The target is the H/ACA RNA-protein complex protein Gar1 from Nitrososphaerota, possibly a single domain of it.

Target sequence: MPKVTRRRYLLGTVYRSDEGKILVKASSIPNLGDKVLDNKLREIGYVSNVLGPASSPFVVVKLIKEIELPEGTELYGRR

Starting nanobody, numbered sequentially along the chain: QVQLVESGGGVVQAGGSLRLSCAASGSGFLINFMAWYRQAPGNVRRLVAAIRTFDGSTNYEDSVRGRFTISRDNAENTVSLQMNSLKPEDTAIYYCNVQYYDVESMGLGNSWGQGTQVTVSS

Folding the sequences together gives this model.
Amino acid sequence: MPKVTRRRYLLGTVYRSDEGKILVKASSIPNLGDKVLDNKLREIGYVSNVLGPASSPFVVVKLIKEIELPEGTELYGRR
Amino acid sequence: QVQLVESGGGVVQAGGSLRLSCAASGSGFLINFMAWYRQAPGNVRRLVAAIRTFDGSTNYEDSVRGRFTISRDNAENTVSLQMNSLKPEDTAIYYCNVQYYDVESMGLGNSWGQGTQVTVSS
Repeated sequence: MPKVTRRRYLLGTVYRSDEGKILVKASSIPNLGDKVLDNKLREIGYVSNVLGPASSPFVVVKLIKEIELPEGTELYGRR
Repeated sequence: QVQLVESGGGVVQAGGSLRLSCAASGSGFLINFMAWYRQAPGNVRRLVAAIRTFDGSTNYEDSVRGRFTISRDNAENTVSLQMNSLKPEDTAIYYCNVQYYDVESMGLGNSWGQGTQVTVSS
């Protein structure tokens, strides 16, 4: 990655995608409001909630555009 | 569907202790908060204590702070309320509440237990 002030990280993988929202099985703990990027690093939404125990977290992503992503698709977070 | 089973209520003298337990069962949901509410006769149901499952952060009604402790079993979806230094004012029906995400609909839901009576005699 280039040296930029914004940090990018692997958020996790799509668990379920439906009508304006994505449920992500998280690999990293995001902050609410973090931007969410697809595998081509295009902004697709933002973190709206974090669920489950810290050992097995899930993240709700609110989409800013109408897309559907297959289960297992990697998503990235940006602060 | 989230099913809740409450236990642990009863009759106790002032100054005594009780421990309430609530187990959430079913599939297809992710729990956000587990909580206890109480309702005295003729009154509205009011929050007593809540715990966020993600980070274990807690919130208490002022009147129970320092006397009641909400906790969660790490192994499963069970919440407990330890009630110490009980007062007659704590007499109420106590209800377990779970706020959850339904994985299939991706909507928020709430589920309530049937309630368990706690009676504190002087």

All structures and effects described here come from computational prediction rather than measurement, and may not reflect real binding.

## Design 1

Let's talk about the binder's Tyr101 to Lys, in CDR3. It is predicted to hurt binding. Tyrosine rests on the target's Leu51 and Val60, whereas the lysine variant has no reliable pose. A flexible, charged chain probably covers these hydrophobic strand residues poorly. The starting design remains the parent, the best design so far.

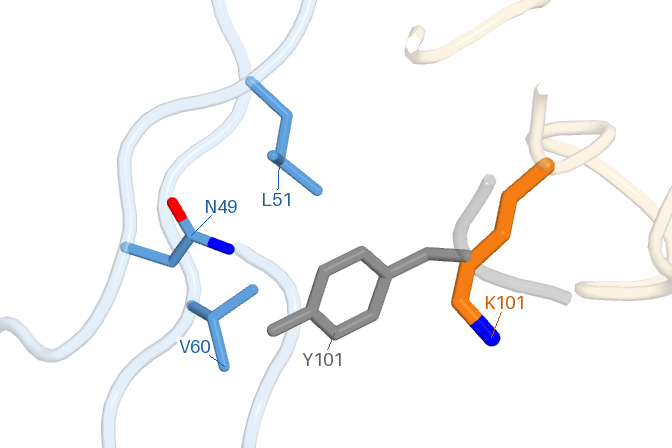
Tyr101 to Lys near the target's Leu51 and Val60, with the old side chain gray, the new one orange and target residues blue. The close-ups each come from a single predicted structure, whose polar contacts are dashed; only those that persist from model to model count as bonds in the text.

## Design 2

For Phe54 to Arg, in CDR2, predicted binding is lower. Phenylalanine lies against the target's Ile29, Val50 and Ala54, and with arginine the binder's placement becomes uncertain. This second nonpolar patch likely offers a charge little compensation for lost water. Phe54 stays.

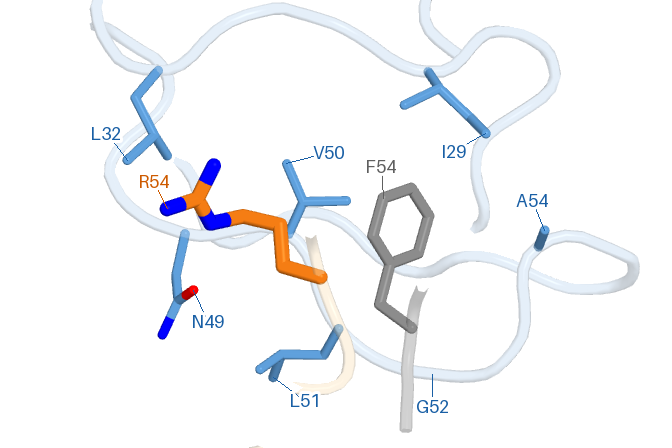
Phe54 to Arg near the target's Ile29, Val50 and Ala54.

## Design 3

Glu104 to Gln, in CDR3, appears inconsequential for predicted binding. Glutamate makes a backbone hydrogen bond with the target's Arg16, while glutamine only grazes that residue. Neither this bond nor the negative charge seems decisive, and the parent is unchanged.

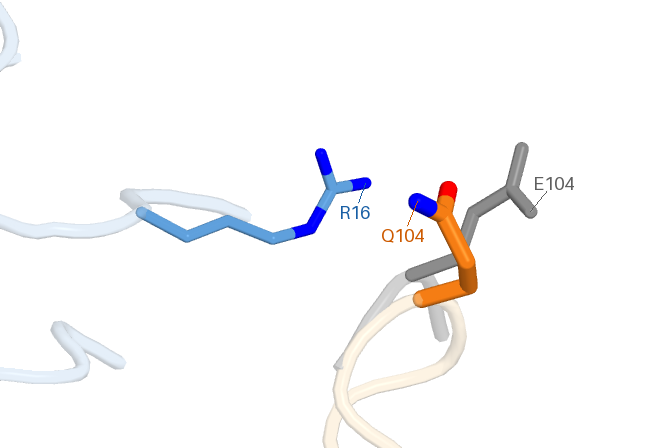
Glu104 to Gln beside the target's Arg16.

## Design 4

Now take Leu30 to Ile, in CDR1, together with Phe54 to Val. The pair is predicted to help binding greatly. Ile30 keeps leucine's contacts with the target's Leu23, Leu51 and Phe58. Val54 packs against only Val50 of the target, but the binder's Ile31, Thr53 and Val54 all gain hydrogen bonds to the backbone of the target's Gly52.

Removing the bulky ring may let the loops approach more closely, although neither swap is tested alone. This becomes the parent.

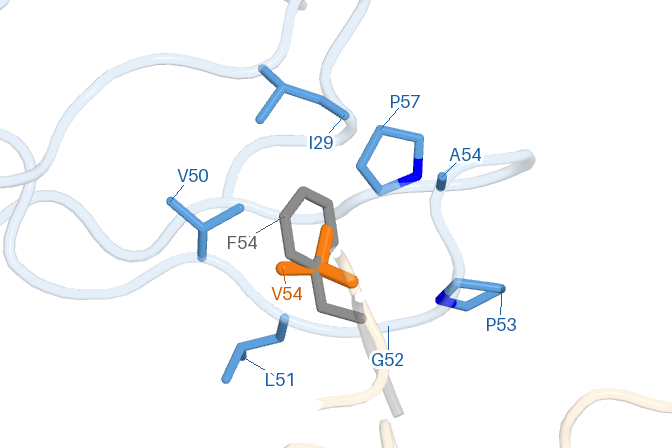
Phe54 to Val near the target's Val50 and Gly52.

## Design 5

For Arg52 to Tyr, in CDR2, modelled binding is lower. The parent's arginine merely brushes the target's Val50, and tyrosine makes no lasting contact. So small a change in contacts does not explain the loss. Arg52 stays.

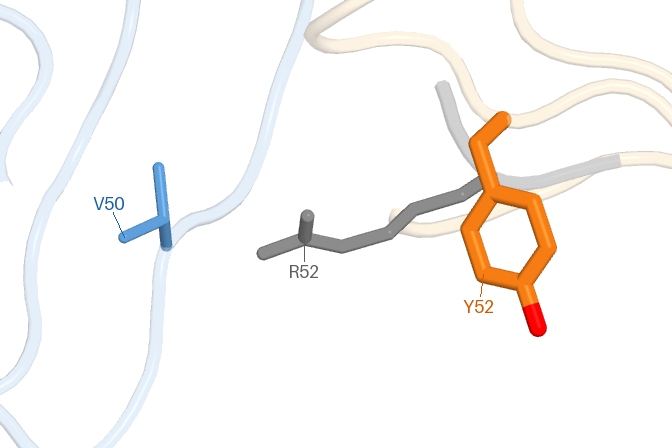
Arg52 to Tyr near the target's Val50.

## Design 6

Combining Ile31 to Phe, Arg52 to Phe and Tyr101 to Asp appears highly detrimental to predicted binding. In the parent, Ile31 bonds to the target's Gly52, Arg52 contributes little contact, and Tyr101 covers the target's Leu23, Leu51 and Val60. The variant has no dependable pose and is dropped. Aspartate on that hydrophobic surface is a plausible culprit, but the three effects cannot be separated.

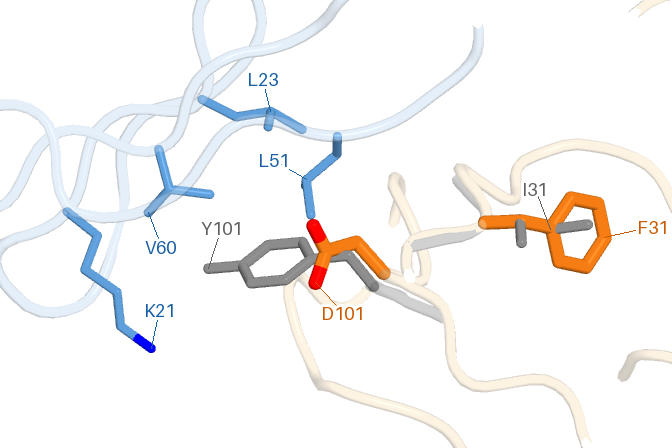
Tyr101 to Asp and Ile31 to Phe, overlaid on the parent's pose, with the target's Leu23, Leu51 and Val60.

## Design 7

Let's talk about Tyr101 to Trp. It is expected to help binding. Tryptophan keeps tyrosine's contacts with the target's Leu23, Leu51 and Val60 and also reaches Lys21. Its larger ring system probably buries more nonpolar surface, which can include the hydrocarbon stem of a lysine. Trp101 is carried forward.

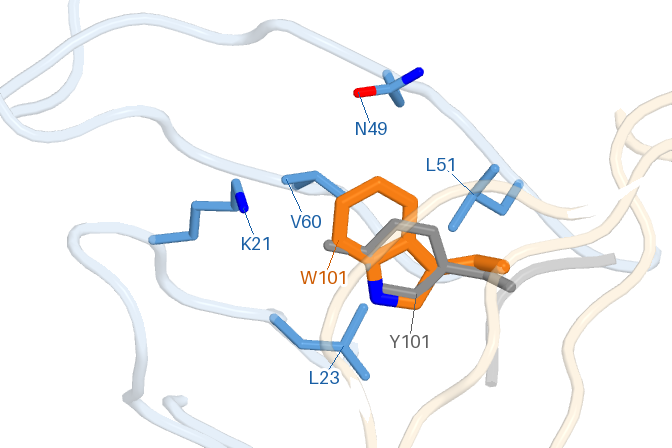
Tyr101 to Trp among the target's Lys21, Leu23, Leu51 and Val60.

## Design 8

For Val103 to Asp, in CDR3, predicted binding is much lower. Valine touches the target's Leu23 and makes a backbone hydrogen bond with Arg16, while aspartate leaves the pose unresolved. An acid near arginine might look attractive, but the cost of placing it against leucine probably dominates. Val103 stays.

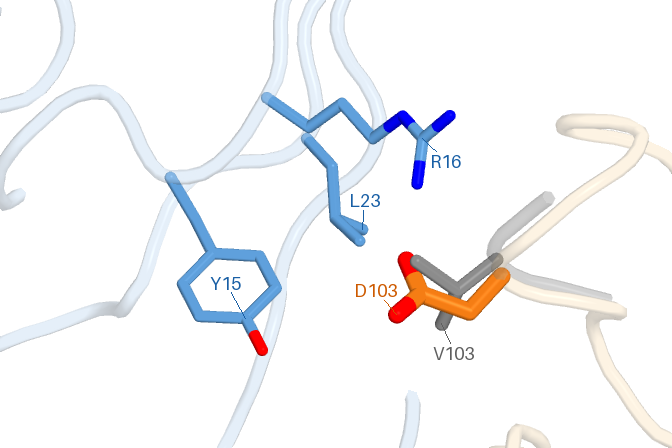
Val103 to Asp near the target's Tyr15, Arg16 and Leu23.

## Design 9

Asn32 to Arg, in CDR1, appears beneficial to predicted binding. Both residues lie against the target's Leu51, but arginine adds a hydrogen bond to Asn49. Its length may let it cover the leucine while delivering a polar tip beyond. The binder's Val54 also gains a backbone hydrogen bond with the target's Ala54. This is the new parent.

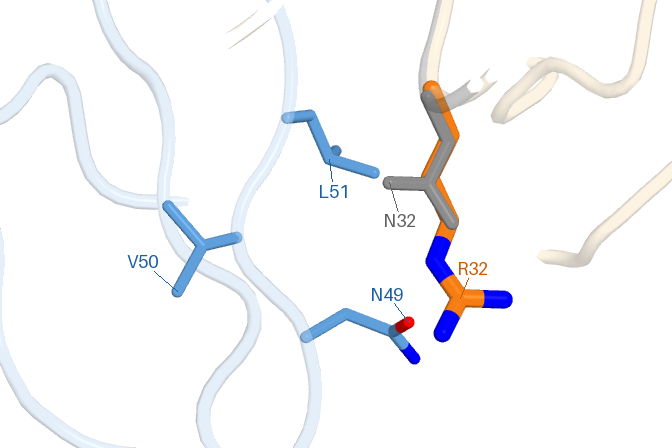
Asn32 to Arg beside the target's Asn49 and Leu51.

## Design 10

Next comes Val54 to Ile, which is not expected to change binding appreciably. Both residues contact the target's Ile29 and Val50 and bond to Gly52. Isoleucine adds contact with the target's Pro57 but loses the backbone bond to Ala54, perhaps an even trade. Val54 stays.

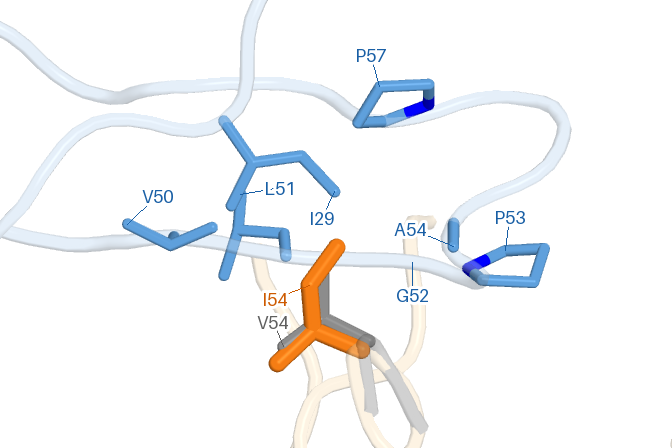
Val54 to Ile near the target's Ile29, Val50, Ala54 and Pro57.

## Design 11

For Val103 to Ile, modelled binding is steady. Isoleucine preserves the interactions with the target's Arg16 and Leu23 and also touches Tyr15. The site seems to accept either branched hydrophobic residue without rewarding the extra carbon. The parent keeps valine.

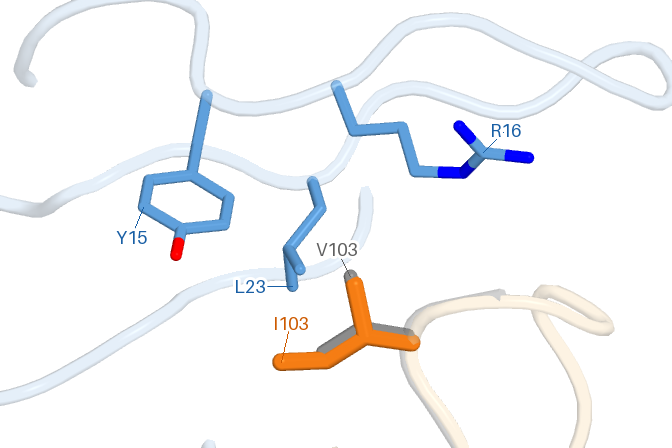
Val103 to Ile near the target's Tyr15, Arg16 and Leu23.

## Design 12

Arg52 to Leu, Val54 to His and Met106 to Tyr together appear very detrimental to predicted binding. The parent's Arg52 is peripheral, but Val54 holds the target's Ile29 and Val50, and Met106 in CDR3 lies along the target's Arg16, Lys21, Ile22 and Leu23. No trustworthy pose emerges for the variant. Rigid, polar rings may fit these two sites poorly, though no single swap can be blamed. None is kept.

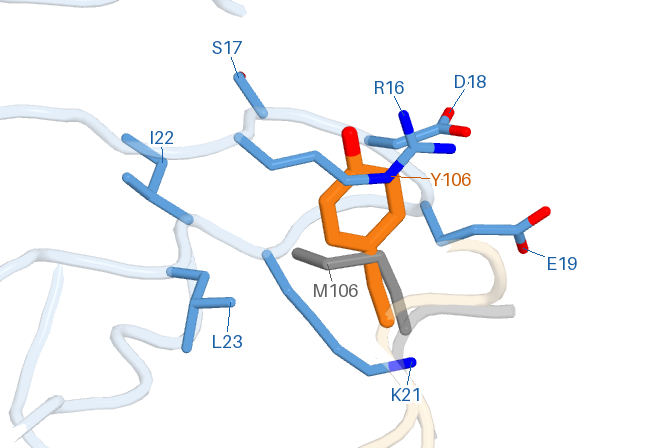
Met106 to Tyr, overlaid on the parent's pose, near the target's Arg16, Lys21, Ile22 and Leu23.

## Design 13

Consider Ile30 to Val, Val103 to Ile and Met106 to Phe as a group. They are predicted to hurt binding. Positions 30 and 103 both lose contact with the target's Leu23, and Phe106 exchanges the target's Ile22 for Asp18. Since Ile103 alone is neutral in this parent, the shortened residue 30, the stiffer residue 106 or the combination is probably responsible. The parent stands.

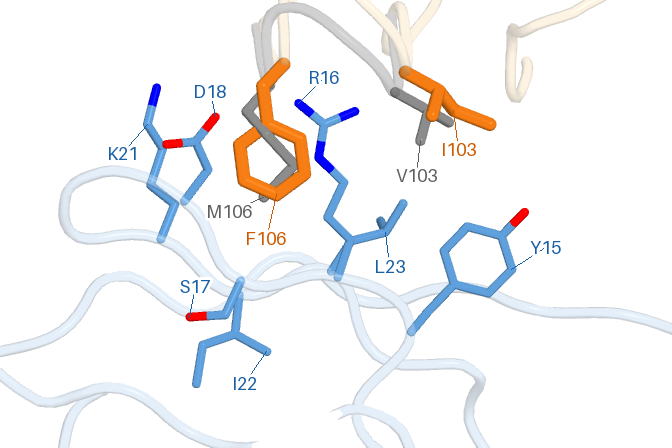
Met106 to Phe and Val103 to Ile near the target's Asp18, Ile22 and Leu23.

## Design 14

For Ile31 to Tyr, Arg52 to Val and Thr53 to Val together, predicted binding is higher. Tyr31 preserves the backbone bond to the target's Gly52, and Val52 gives up arginine's marginal contact. Val53 replaces threonine's hydrogen bond with packing against the target's Gly52 and Pro53.

Valine is shaped like threonine but lacks its hydroxyl, which may suit a proline neighbour. The credit nevertheless belongs to the group, and all three swaps enter the parent.

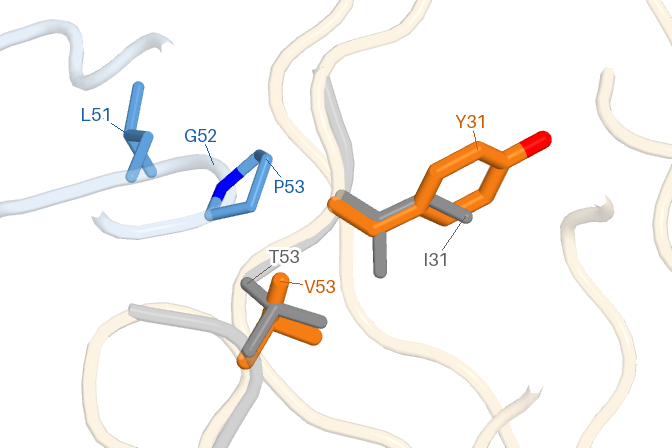
Thr53 to Val and Ile31 to Tyr near the target's Gly52 and Pro53.

## Design 15

Ile30 to Tyr appears detrimental to modelled binding. Tyrosine touches the same target residues, Leu23, Leu51 and Phe58, but CDR2 changes its grip. Val53 loses the target's Pro53, and Val54 loses its bond to the target's Gly52 while gaining packing there and on Leu51. The larger ring may push the neighbouring loop out of position. Ile30 stays.

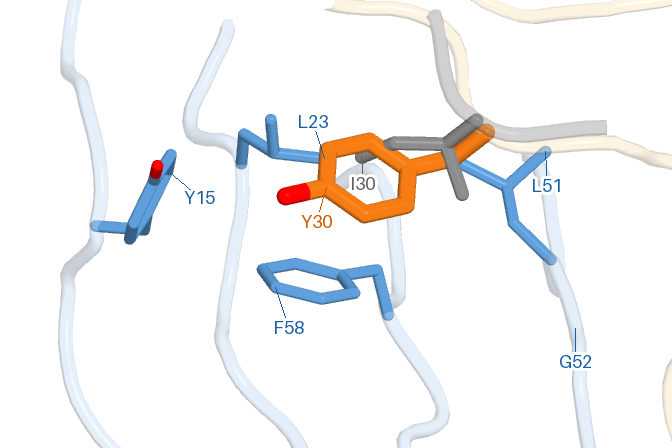
Ile30 to Tyr among the target's Leu23, Leu51 and Phe58.

## Design 16

Let's talk about Arg32 to Ile. It is predicted to hurt binding severely. In this parent, arginine rests on the target's Leu51 without the earlier bond to Asn49, and with isoleucine the pose is uncertain. That one contact hardly explains so large a loss. Since asparagine also supports a pose, polarity or the absence of branching next to the backbone may matter. Arg32 stays.

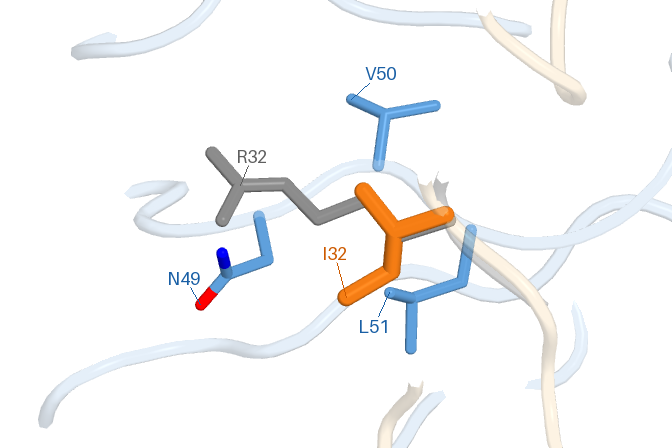
Arg32 to Ile, overlaid on the parent's pose, near the target's Asn49 and Leu51.

## Design 17

For Leu108 to Phe, in CDR3, expected binding is steady. Leucine only skims the target's Asn49, whereas phenylalanine settles against Asn49 and Leu51. Meanwhile the binder's Val54 loses the target's Ile29, possibly offsetting the gain. The parent is unchanged.

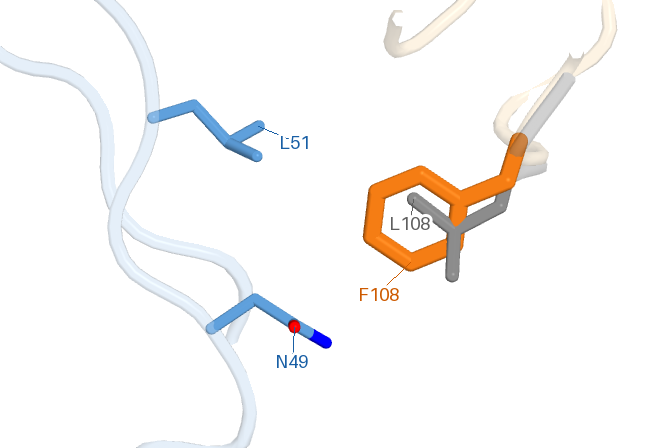
Leu108 to Phe near the target's Asn49 and Leu51.

## Design 18

Trp101 to Tyr appears detrimental to predicted binding. Tyrosine still covers the target's Leu23, Leu51 and Val60 but no longer reaches Lys21. This reversal of Design 7 supports the value of the larger ring in a different parent. Trp101 stays.

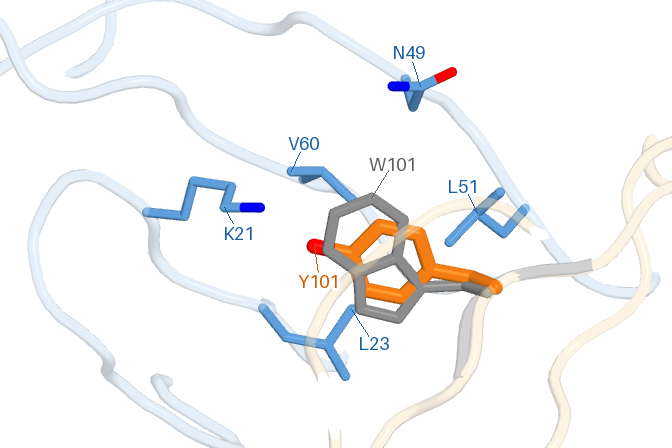
Trp101 to Tyr among the target's Lys21, Leu23, Leu51 and Val60.

## Design 19

Now take Leu108 to Pro. It is predicted to leave binding about the same. Leucine's faint touch on the target's Asn49 gives way to no persistent contact. With phenylalanine also neutral, this position seems peripheral. Leu108 stays.

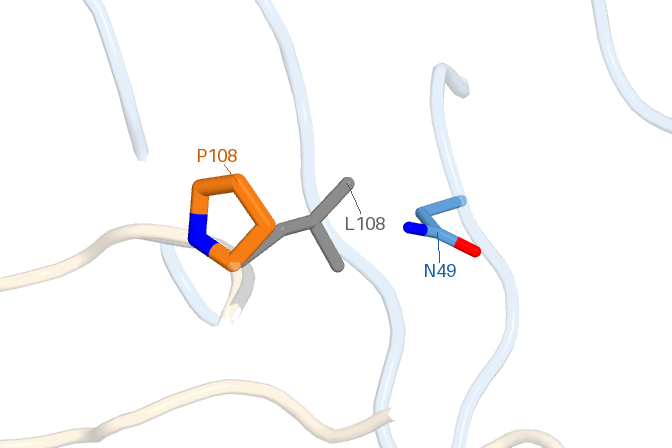
Leu108 to Pro near the target's Asn49.

## What the predictions favor

The best overall is Design 14, with a confidently modelled interface and far better predicted binding than the start. It carries Ile30, Tyr31, Arg32, Val52, Val53, Val54 and Trp101.

Final sequence: QVQLVESGGGVVQAGGSLRLSCAASGSGFIYRFMAWYRQAPGNVRRLVAAIVVVDGSTNYEDSVRGRFTISRDNAENTVSLQMNSLKPEDTAIYYCNVQYWDVESMGLGNSWGQGTQVTVSS

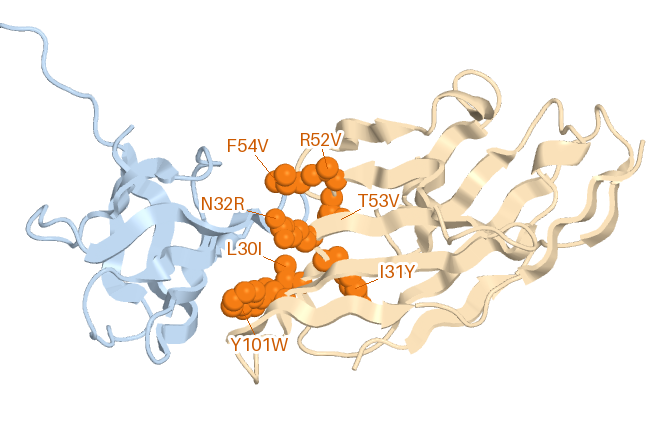
The final complex, with the target pale blue, the binder pale orange and side chains that differ from the start as orange spheres.

The predictions favor covering the target's hydrophobic strand surface around Leu23, Leu51, Phe58 and Val60. That calls for a large aromatic at binder position 101, preferably tryptophan, and a medium aliphatic residue such as isoleucine at 30. Position 32, beside the target's Leu51, does best with arginine.

On one side, the favored designs put compact hydrophobic residues at binder positions 53 and 54, while the backbones of 31 and 54 bond to the target's Gly52. On the other, they use valine or isoleucine at 103 and methionine at 106, with backbone bonds to the target's Arg16 and Lys21. Binder positions 104 and 108 tolerate the swaps tried.

The predictions argue against charged replacements at binder positions 54, 101 and 103, tyrosine at 30 or 52, and isoleucine at 32. Rings at 106 are also suspect, although they are tested only alongside other swaps.